The target is bacterial thioredoxin.

Target sequence: MKIVNSTEFKNEIESGIVLVDFFATWCGPCKMLAPVLEGLSSEMEGKAKIIKVDIDQSPDLADQFQISSVPTMIVFKDGQKADMLVGFLPKERIQESILKLI

Starting nanobody (VHH), numbered sequentially rather than by an antibody scheme: EVQLVESGGGLVQAGESLRLSCAASGSISSFNRVGWYRQPPGKQREGVAAIFIKGSTGYAESVKGRFAISKANAKNTVYLQMNSLRPEDTAVYYCKVTRSGNSYWGQGTQVTVSS

The predicted pose of the binder on its target:
């Protein structure tokens, strides 16, 4: 899964369904979520894209979306925020948020 | 412009406690996130603890239960209480704040924990 910065972000989310995982490298629940999202990314190939934003490397993105805890996932459809998922969640719950937008 | 000055570092024995302070030149209630980071000898800087904009806190797993971050808005100061210190906590500790998409760092304070 790709970690994107502020200069890449707009292009990465502008079309299709994109789930963005806002994380920090020091965050334990974020580390637990990573393999869940890796598996989901494989299953959703061609249907949705999963990318990551490091809140320490891209504080402007974290501020723009008012990230108040990590992990926080935001699902975009064609550049528009469609859902927000806070904290660790099992794959099925995250997948449900993506599938309702297809 | 934001200026940050850390203090309270020093040499301590394993198992002891230490409290770091970070004095900010502006109102700390206006920052989107405040936090502590550390750089162990010969390693990359790593996150330790943060207070997010809505007041929730986050901790690195290696310090959870031993360290506590707090702030005193009236004093424009961020604190890190470090209990049950271990030699692996030895590092330069940095205060960081974010506001309007920018990060501001202090110059750091050395913490050395001997066994």
């Amino acid at each position: 899964m790709k970690i994107v910065n502020s200069t890449e972000f707009k292009n990465e989310i502008e079309s299709g369904i994109v789930l963005v995982d806002f994380f920090a490298t020091w965050c334990g629940p974020c580390k637990m979520l990573a393999p869940v999202l890796e598996g989901l990314s494989s299953e959703m190939e061609g249907k949705a894209k999963i990318i990551k934003v490091d809140i320490d490397q891209s504080p402007d993105l974290a501020d723009q979306f008012q990230i108040s805890s990590v992990p926080t996932m935001i699902v975009f459809k064609d550049g528009q925020k469609a859902d927000m998922l806070v904290g660790f969640l099992p794959k099925e719950r995250i997948q449900e948020s993506i599938l309702k937008l297809i | 412009e934001v200026q940050l000055v850390e203090s309270g570092g020093g040499l301590v024995q394993a198992g002891e406690s230490l409290r770091l302070s970070c004095a900010a030149s502006g109102s700390i209630s206006s920052f989107n996130r405040v936090g502590w980071y550390r750089q162990p000898p010969g390693k990359q800087r790593e996150g330790v603890a943060a207070i997010f904009i809505k007041g929730s806190t986050g901790y690195a797993e290696s310090v959870k239960g031993r360290f506590a971050i707090s702030k005193a808005n009236a004093k424009n100061t961020v604190y890190l209480q470090m209990n049950s210190l271990r030699p692996e906590d030895t590092a330069v500790y940095y205060c960081k704040v974010t506001r309007s998409g920018n990060s501001y760092w202090g110059q750091g304070t050395q913490v050395t924990v001997s066994s």

All structures and binding outcomes here are computed predictions, not experimental measurements.

## Variant 1: N32H+G101Y

The starting nanobody is the first baseline, and N32H+G101Y places aromatic rings in its CDR1 and CDR3. This baseline cannot be placed reliably on the target, so neither original residue has assignable contacts. The pair is predicted to diminish binding. The variant's placement is also uncertain, leaving no structural explanation, and both edits are dropped.

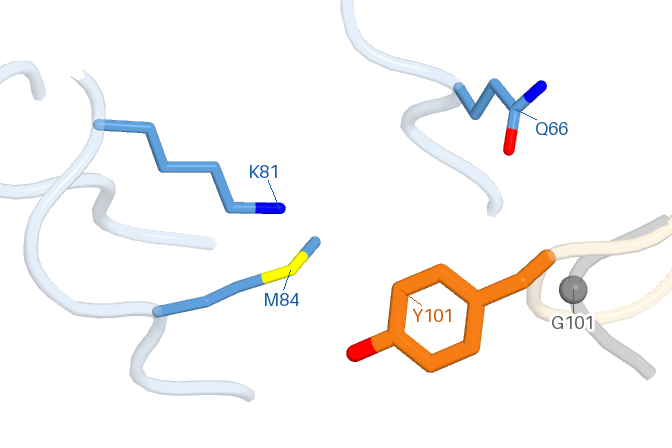
G101Y is shown near target Q66, K81 and M84, with the old binder laid onto the new pose, the old side chain gray, the new one orange and target residues blue. Dashes in these pictures mark polar contacts in a single prediction; only those that persist from model to model count as bonds in the text.

## Variant 2: F52Y

F52Y adds a hydroxyl to a CDR2 phenylalanine whose target partners are undefined in the baseline. Predicted affinity falls. No dependable binding mode emerges with tyrosine either, so contacts cannot account for the loss. The binder keeps F52.

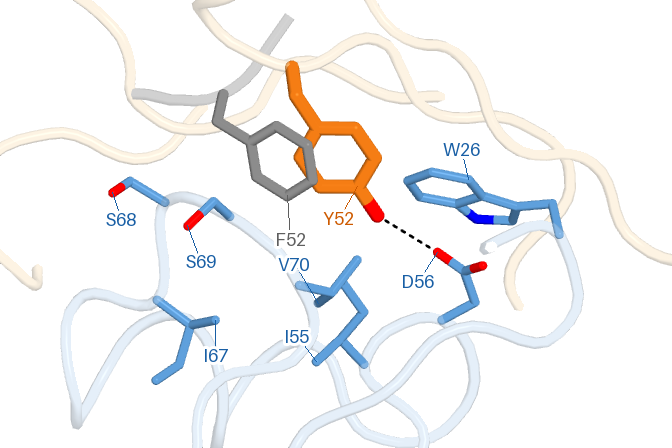
F52Y is shown with target W26, I55, D56, I67, S68, S69 and V70.

## Variant 3: R33I

In CDR1, R33I exchanges a long, positively charged side chain, with no assignable contacts, for a compact hydrophobic one. This edit is predicted to boost binding. The nanobody now adopts a well-defined position, with its I33 resting against target I55. A branched aliphatic group plausibly suits this nonpolar neighbor better than arginine, whose charge is costly to remove from water. R33I is carried into the baseline.

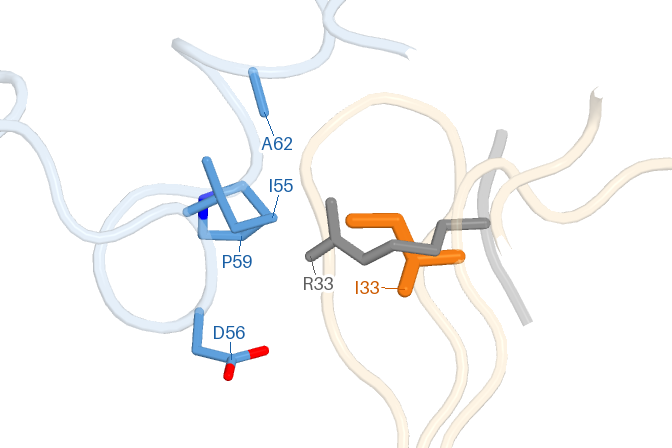
R33I is shown with target I55, D56, P59 and A62.

## Variant 4: I33E+F52Y

I33E+F52Y makes both CDR1 and CDR2 more polar. In the baseline, binder I33 lies against target I55, while binder F52 nestles among target W26, I55, I67, S68, S69 and V70. Predicted affinity falls sharply, and the complex loses its well-defined arrangement. A carboxylate beside target I55 and a hydroxyl in a partly hydrophobic site could each be costly to bury, although their shares of this loss cannot be separated. Neither edit is kept.

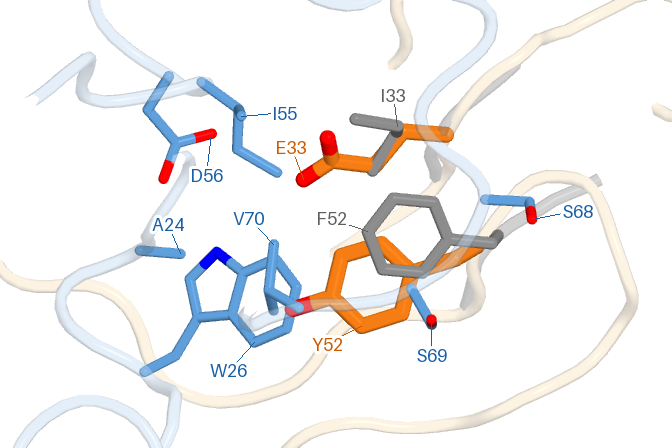
I33E+F52Y is shown with the variant laid onto the earlier design's pose, alongside target A24, W26, I55, D56, S68, S69 and V70.

## Variant 5: G58V

G58V adds a small, branched side chain in CDR2, where glycine only grazes target W26. The edit is expected to enhance affinity greatly. Binder V58 fits against target W26, C27 and V70, probably covering nonpolar surface that glycine leaves open.

Some contacts disappear elsewhere: binder F52 no longer packs against target W26, binder S56 loses its hydrogen bond to the backbone of target S68, and binder Y59 loses its main-chain hydrogen bond with target W26. The new packing apparently outweighs these losses, and G58V joins R33I in the baseline.

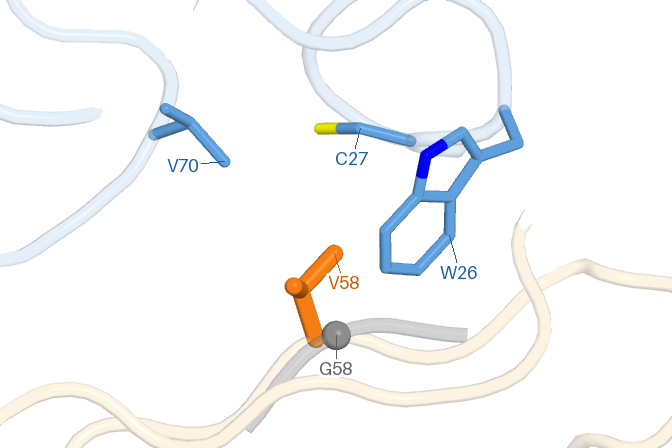
G58V is shown with target W26, C27 and V70.

## Variant 6: N32I+V58W

N32I+V58W removes a polar group from CDR1 and enlarges a CDR2 side chain. Binder N32 hydrogen bonds to target D63 and to the backbone of target I67, and binder V58 contacts target W26, C27 and V70. Together the edits are predicted to diminish binding severely. The variant has no reliable placement on the target. Isoleucine cannot make asparagine's side-chain hydrogen bonds, and tryptophan may be too large for the space valine fills, so either or both could be responsible. The baseline stands.

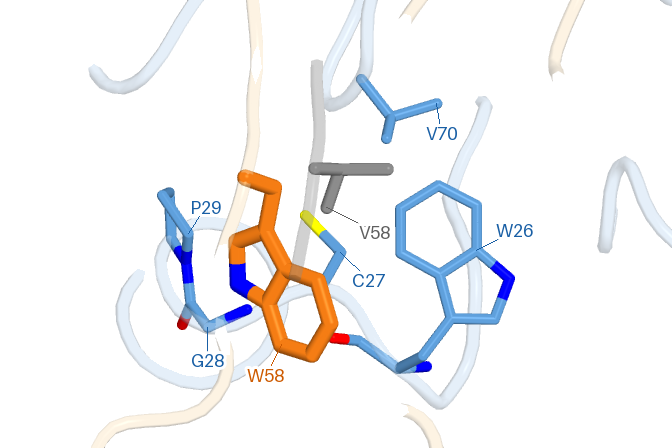
V58W is shown with target W26, C27, G28, P29 and V70.

## Variant 7: R99Y

R99Y replaces a CDR3 arginine that makes only glancing contact with target D63. Predicted affinity is essentially unchanged. Tyrosine has a similarly marginal contact with that aspartate, which suggests that neither the charge nor the ring contributes much from this position. The baseline retains R99.

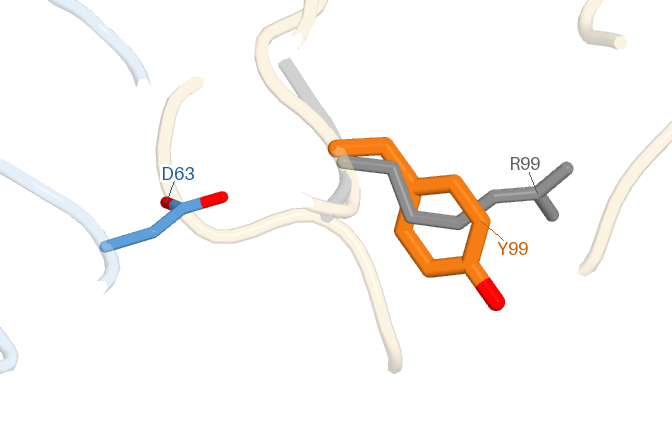
R99Y is shown with target D63.

## Variant 8: G101P

G101P puts a rigid residue into CDR3, where the glycine backbone hydrogen bonds to target D63. The edit is expected to reduce affinity. That bond disappears, and proline only brushes target P59 and D60. Added packing, of binder I33 against target I55 and binder S100 against target D60 and D63, does not compensate. Proline lacks a backbone amide hydrogen and restricts loop shape, either of which could spoil the approach to the aspartate. The binder keeps G101.

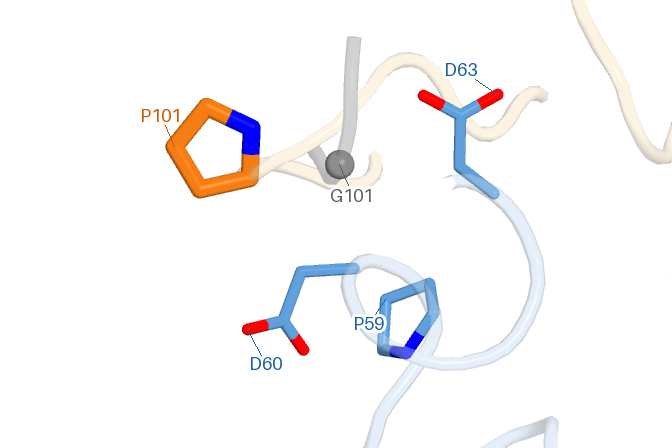
G101P is shown with target P59, D60 and D63.

## Variant 9: V34T

V34T swaps a methyl group for a hydroxyl at a CDR1 position with no persistent target contact. Predicted affinity stays about level. Threonine does not engage the target either, and its similar shape probably leaves the surrounding binder structure intact. The edit is not carried forward.

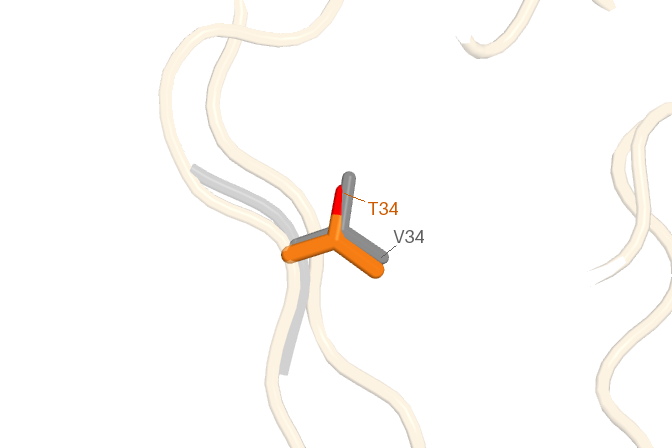
V34T is shown with no target residue close enough to be drawn.

## Variant 10: I33Y

I33Y introduces a large, polar aromatic group in CDR1, where the current baseline's isoleucine touches target I55 only lightly. Predicted affinity falls. Tyrosine nevertheless packs against target I55 and hydrogen bonds both to that residue's backbone and to target D56. These contacts do not explain the loss, although accommodating the ring or desolvating the polar groups may cost more than the new bonds return. I33 stays in the baseline.

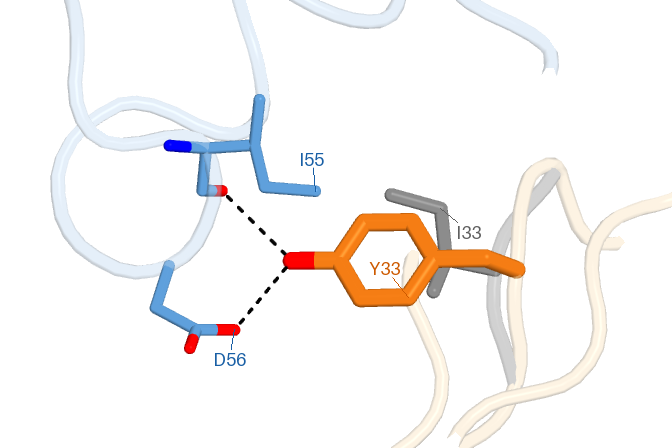
I33Y is shown with target I55 and D56.

## Variant 11: S100H

S100H enlarges a CDR3 residue whose backbone hydrogen bonds to target D63. The edit is predicted to leave binding much as it is. Histidine keeps only a faint contact with the aspartate, so the lost bond appears to be dispensable or offset in a way the contacts do not reveal. The baseline retains S100.

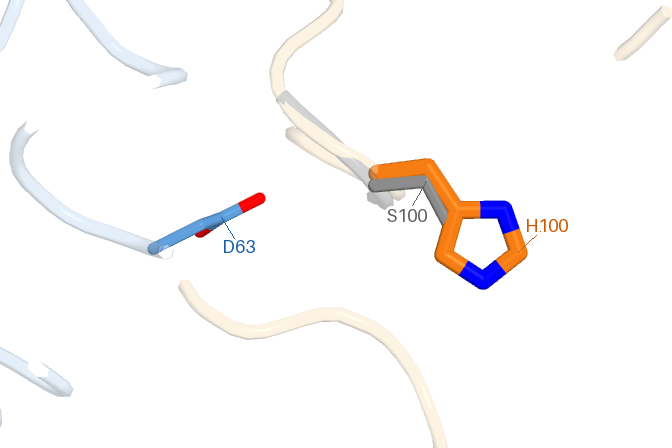
S100H is shown with target D63.

## Variant 12: F52L

F52L substitutes a smaller aliphatic group for the CDR2 ring that lies against target I55, I67, S68, S69 and V70. The change is predicted to diminish binding. Leucine reaches only target S68 and S69, and the backbone of binder S100 loses its hydrogen bond to target D63. Hydrophobic character alone seems insufficient here, as phenylalanine's breadth probably lets it reach the three nonpolar residues that leucine misses. The binder keeps F52.

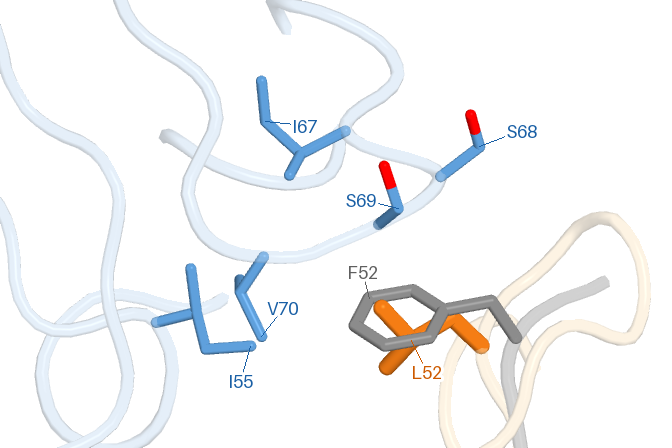
F52L is shown with target I55, I67, S68, S69 and V70.

## Variant 13: N32S+K96R

N32S+K96R shortens a polar CDR1 side chain and exchanges one basic CDR3 residue for another. Binder N32 hydrogen bonds to target D63 and the backbone of target I67, while binder K96 forms a salt bridge with target D56. Predicted affinity rises.

Binder S32 keeps the bond to target D63 but not the one to I67. Binder R96 preserves the salt bridge with target D56, and also packs against that residue and hydrogen bonds to its backbone. Nearby, binder T98 loses its packing against target P59. Arginine's broad guanidinium group may engage the aspartate more fully, and serine may fit more easily, but neither edit is tested alone. Both enter the baseline.

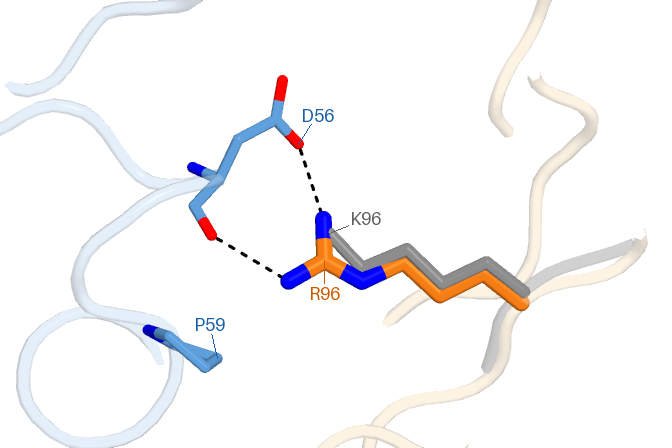
K96R is shown with target D56 and P59.

## Variant 14: S32D

S32D places a carboxylate in CDR1, where serine hydrogen bonds to target D63. This edit is expected to reduce affinity substantially. Binder D32 now sits close to the negatively charged target D63. The backbones of binder S100 and G101 both lose their hydrogen bonds to that aspartate, and binder F52 loses its packing against target I67, although binder T98 regains packing against target P59. Charge repulsion probably unsettles a site on which CDR1 and CDR3 both converge. S32 remains in the baseline.

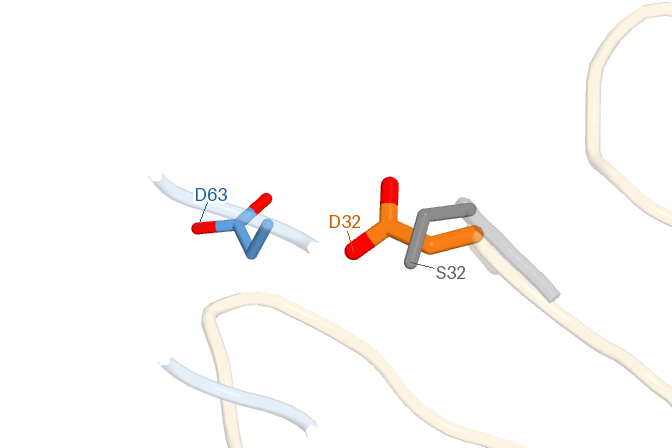
S32D is shown with target D63.

## Variant 15: T98H

T98H installs an imidazole ring in CDR3, where threonine just skims target P59 and D63. Predicted affinity falls. Histidine packs more fully against target P59 but no longer touches D63. The contacts offer no clear cause, though the bulkier ring may be awkward to accommodate. The edit is dropped.

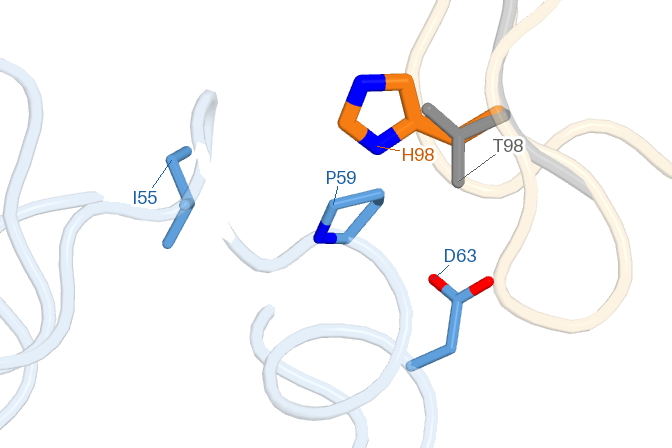
T98H is shown with target I55, P59 and D63.

## Variant 16: T98R

T98R replaces the same CDR3 threonine, in light contact with target P59 and D63, with a long, positively charged residue. It is predicted to diminish binding strongly. Arginine forms a salt bridge with target D63, packs against target P59 and D63, and hydrogen bonds to the backbone of target I55, while binder R96 loses its packing against target D56. The new contacts look favorable in isolation, but the large side chain may crowd the interface and disturb the nearby binder R96. The baseline is unchanged.

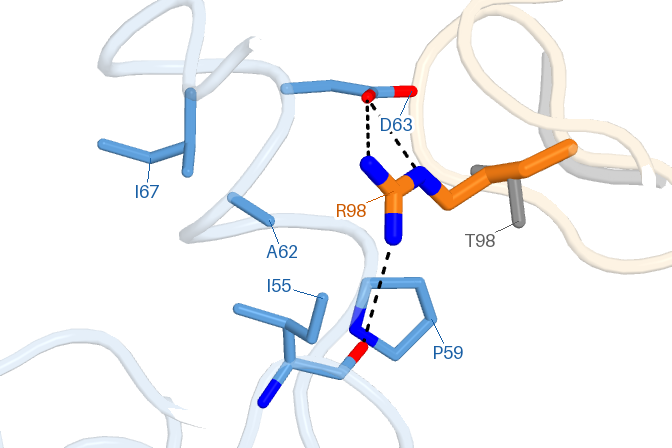
T98R is shown with target I55, P59, A62, D63 and I67.

## Variant 17: T98N

T98N puts a small, neutral amide in place of the CDR3 threonine that borders target P59 and D63. Predicted affinity holds roughly steady. Asparagine makes only slight contact with target P59. Taken with histidine and arginine, this suggests that modest size matters more here than added contacts. The binder keeps T98.

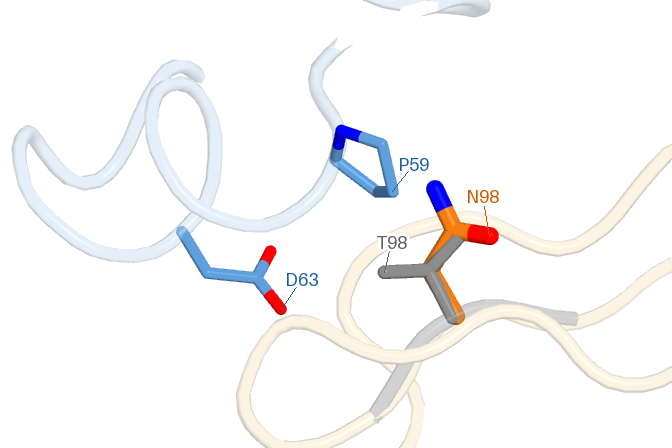
T98N is shown with target P59 and D63.

## The resulting design and the target's preferences

The best design overall carries N32S+R33I+G58V+K96R. Its predicted affinity is far above that of the starting nanobody, and its interface is modelled with confidence.

Final sequence: EVQLVESGGGLVQAGESLRLSCAASGSISSFSIVGWYRQPPGKQREGVAAIFIKGSTVYAESVKGRFAISKANAKNTVYLQMNSLRPEDTAVYYCRVTRSGNSYWGQGTQVTVSS

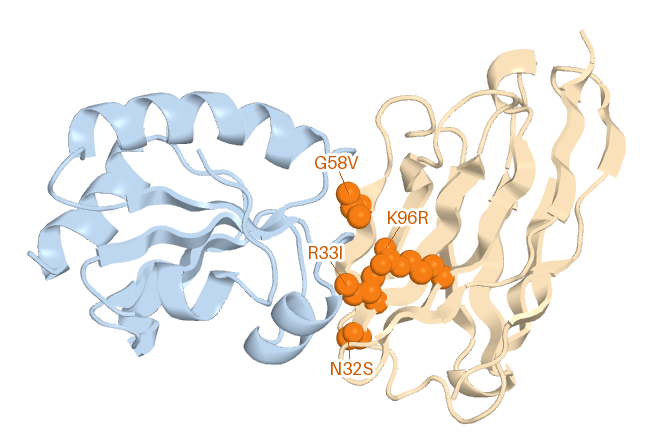
The whole final complex is shown with the target pale blue, the binder pale orange and the side chains that differ from the start as orange spheres.

The predictions favor a binder that covers the target's nonpolar surface with closely fitting side chains. Phenylalanine at binder position 52 spans target I55 and I67 through V70, and valine at binder position 58 covers target W26, C27 and V70. Binder position 33, near target I55, does best with the compact, hydrophobic isoleucine. Several unedited binder residues add contacts of untested importance: A50 with target W26, K54 with target S68, framework Y37 with target W26 and D56, and framework E61 with target G28.

At the target's acidic residues, the predictions favor hydrogen-bond donors and a well-placed positive charge. The preferred pairing is binder R96 against target D56 with a small, neutral S32 against target D63. The CDR3 backbone completes this network, with binder S100 bonding to target D63 and binder G101 to target D60 and D63.

The binder features to avoid, according to the predictions, are a negative charge at position 32, charged or bulky residues at 33, leucine or tyrosine at 52, large side chains at 98 and proline at 101. Tryptophan at 58 is also suspect, although it appears only alongside another edit. Binder positions 34, 99 and 100 tolerate the edits tried without benefit. Extra hydrogen bonds or salt bridges do not ensure higher predicted affinity, and side chains sized to the available space appear to serve this target better.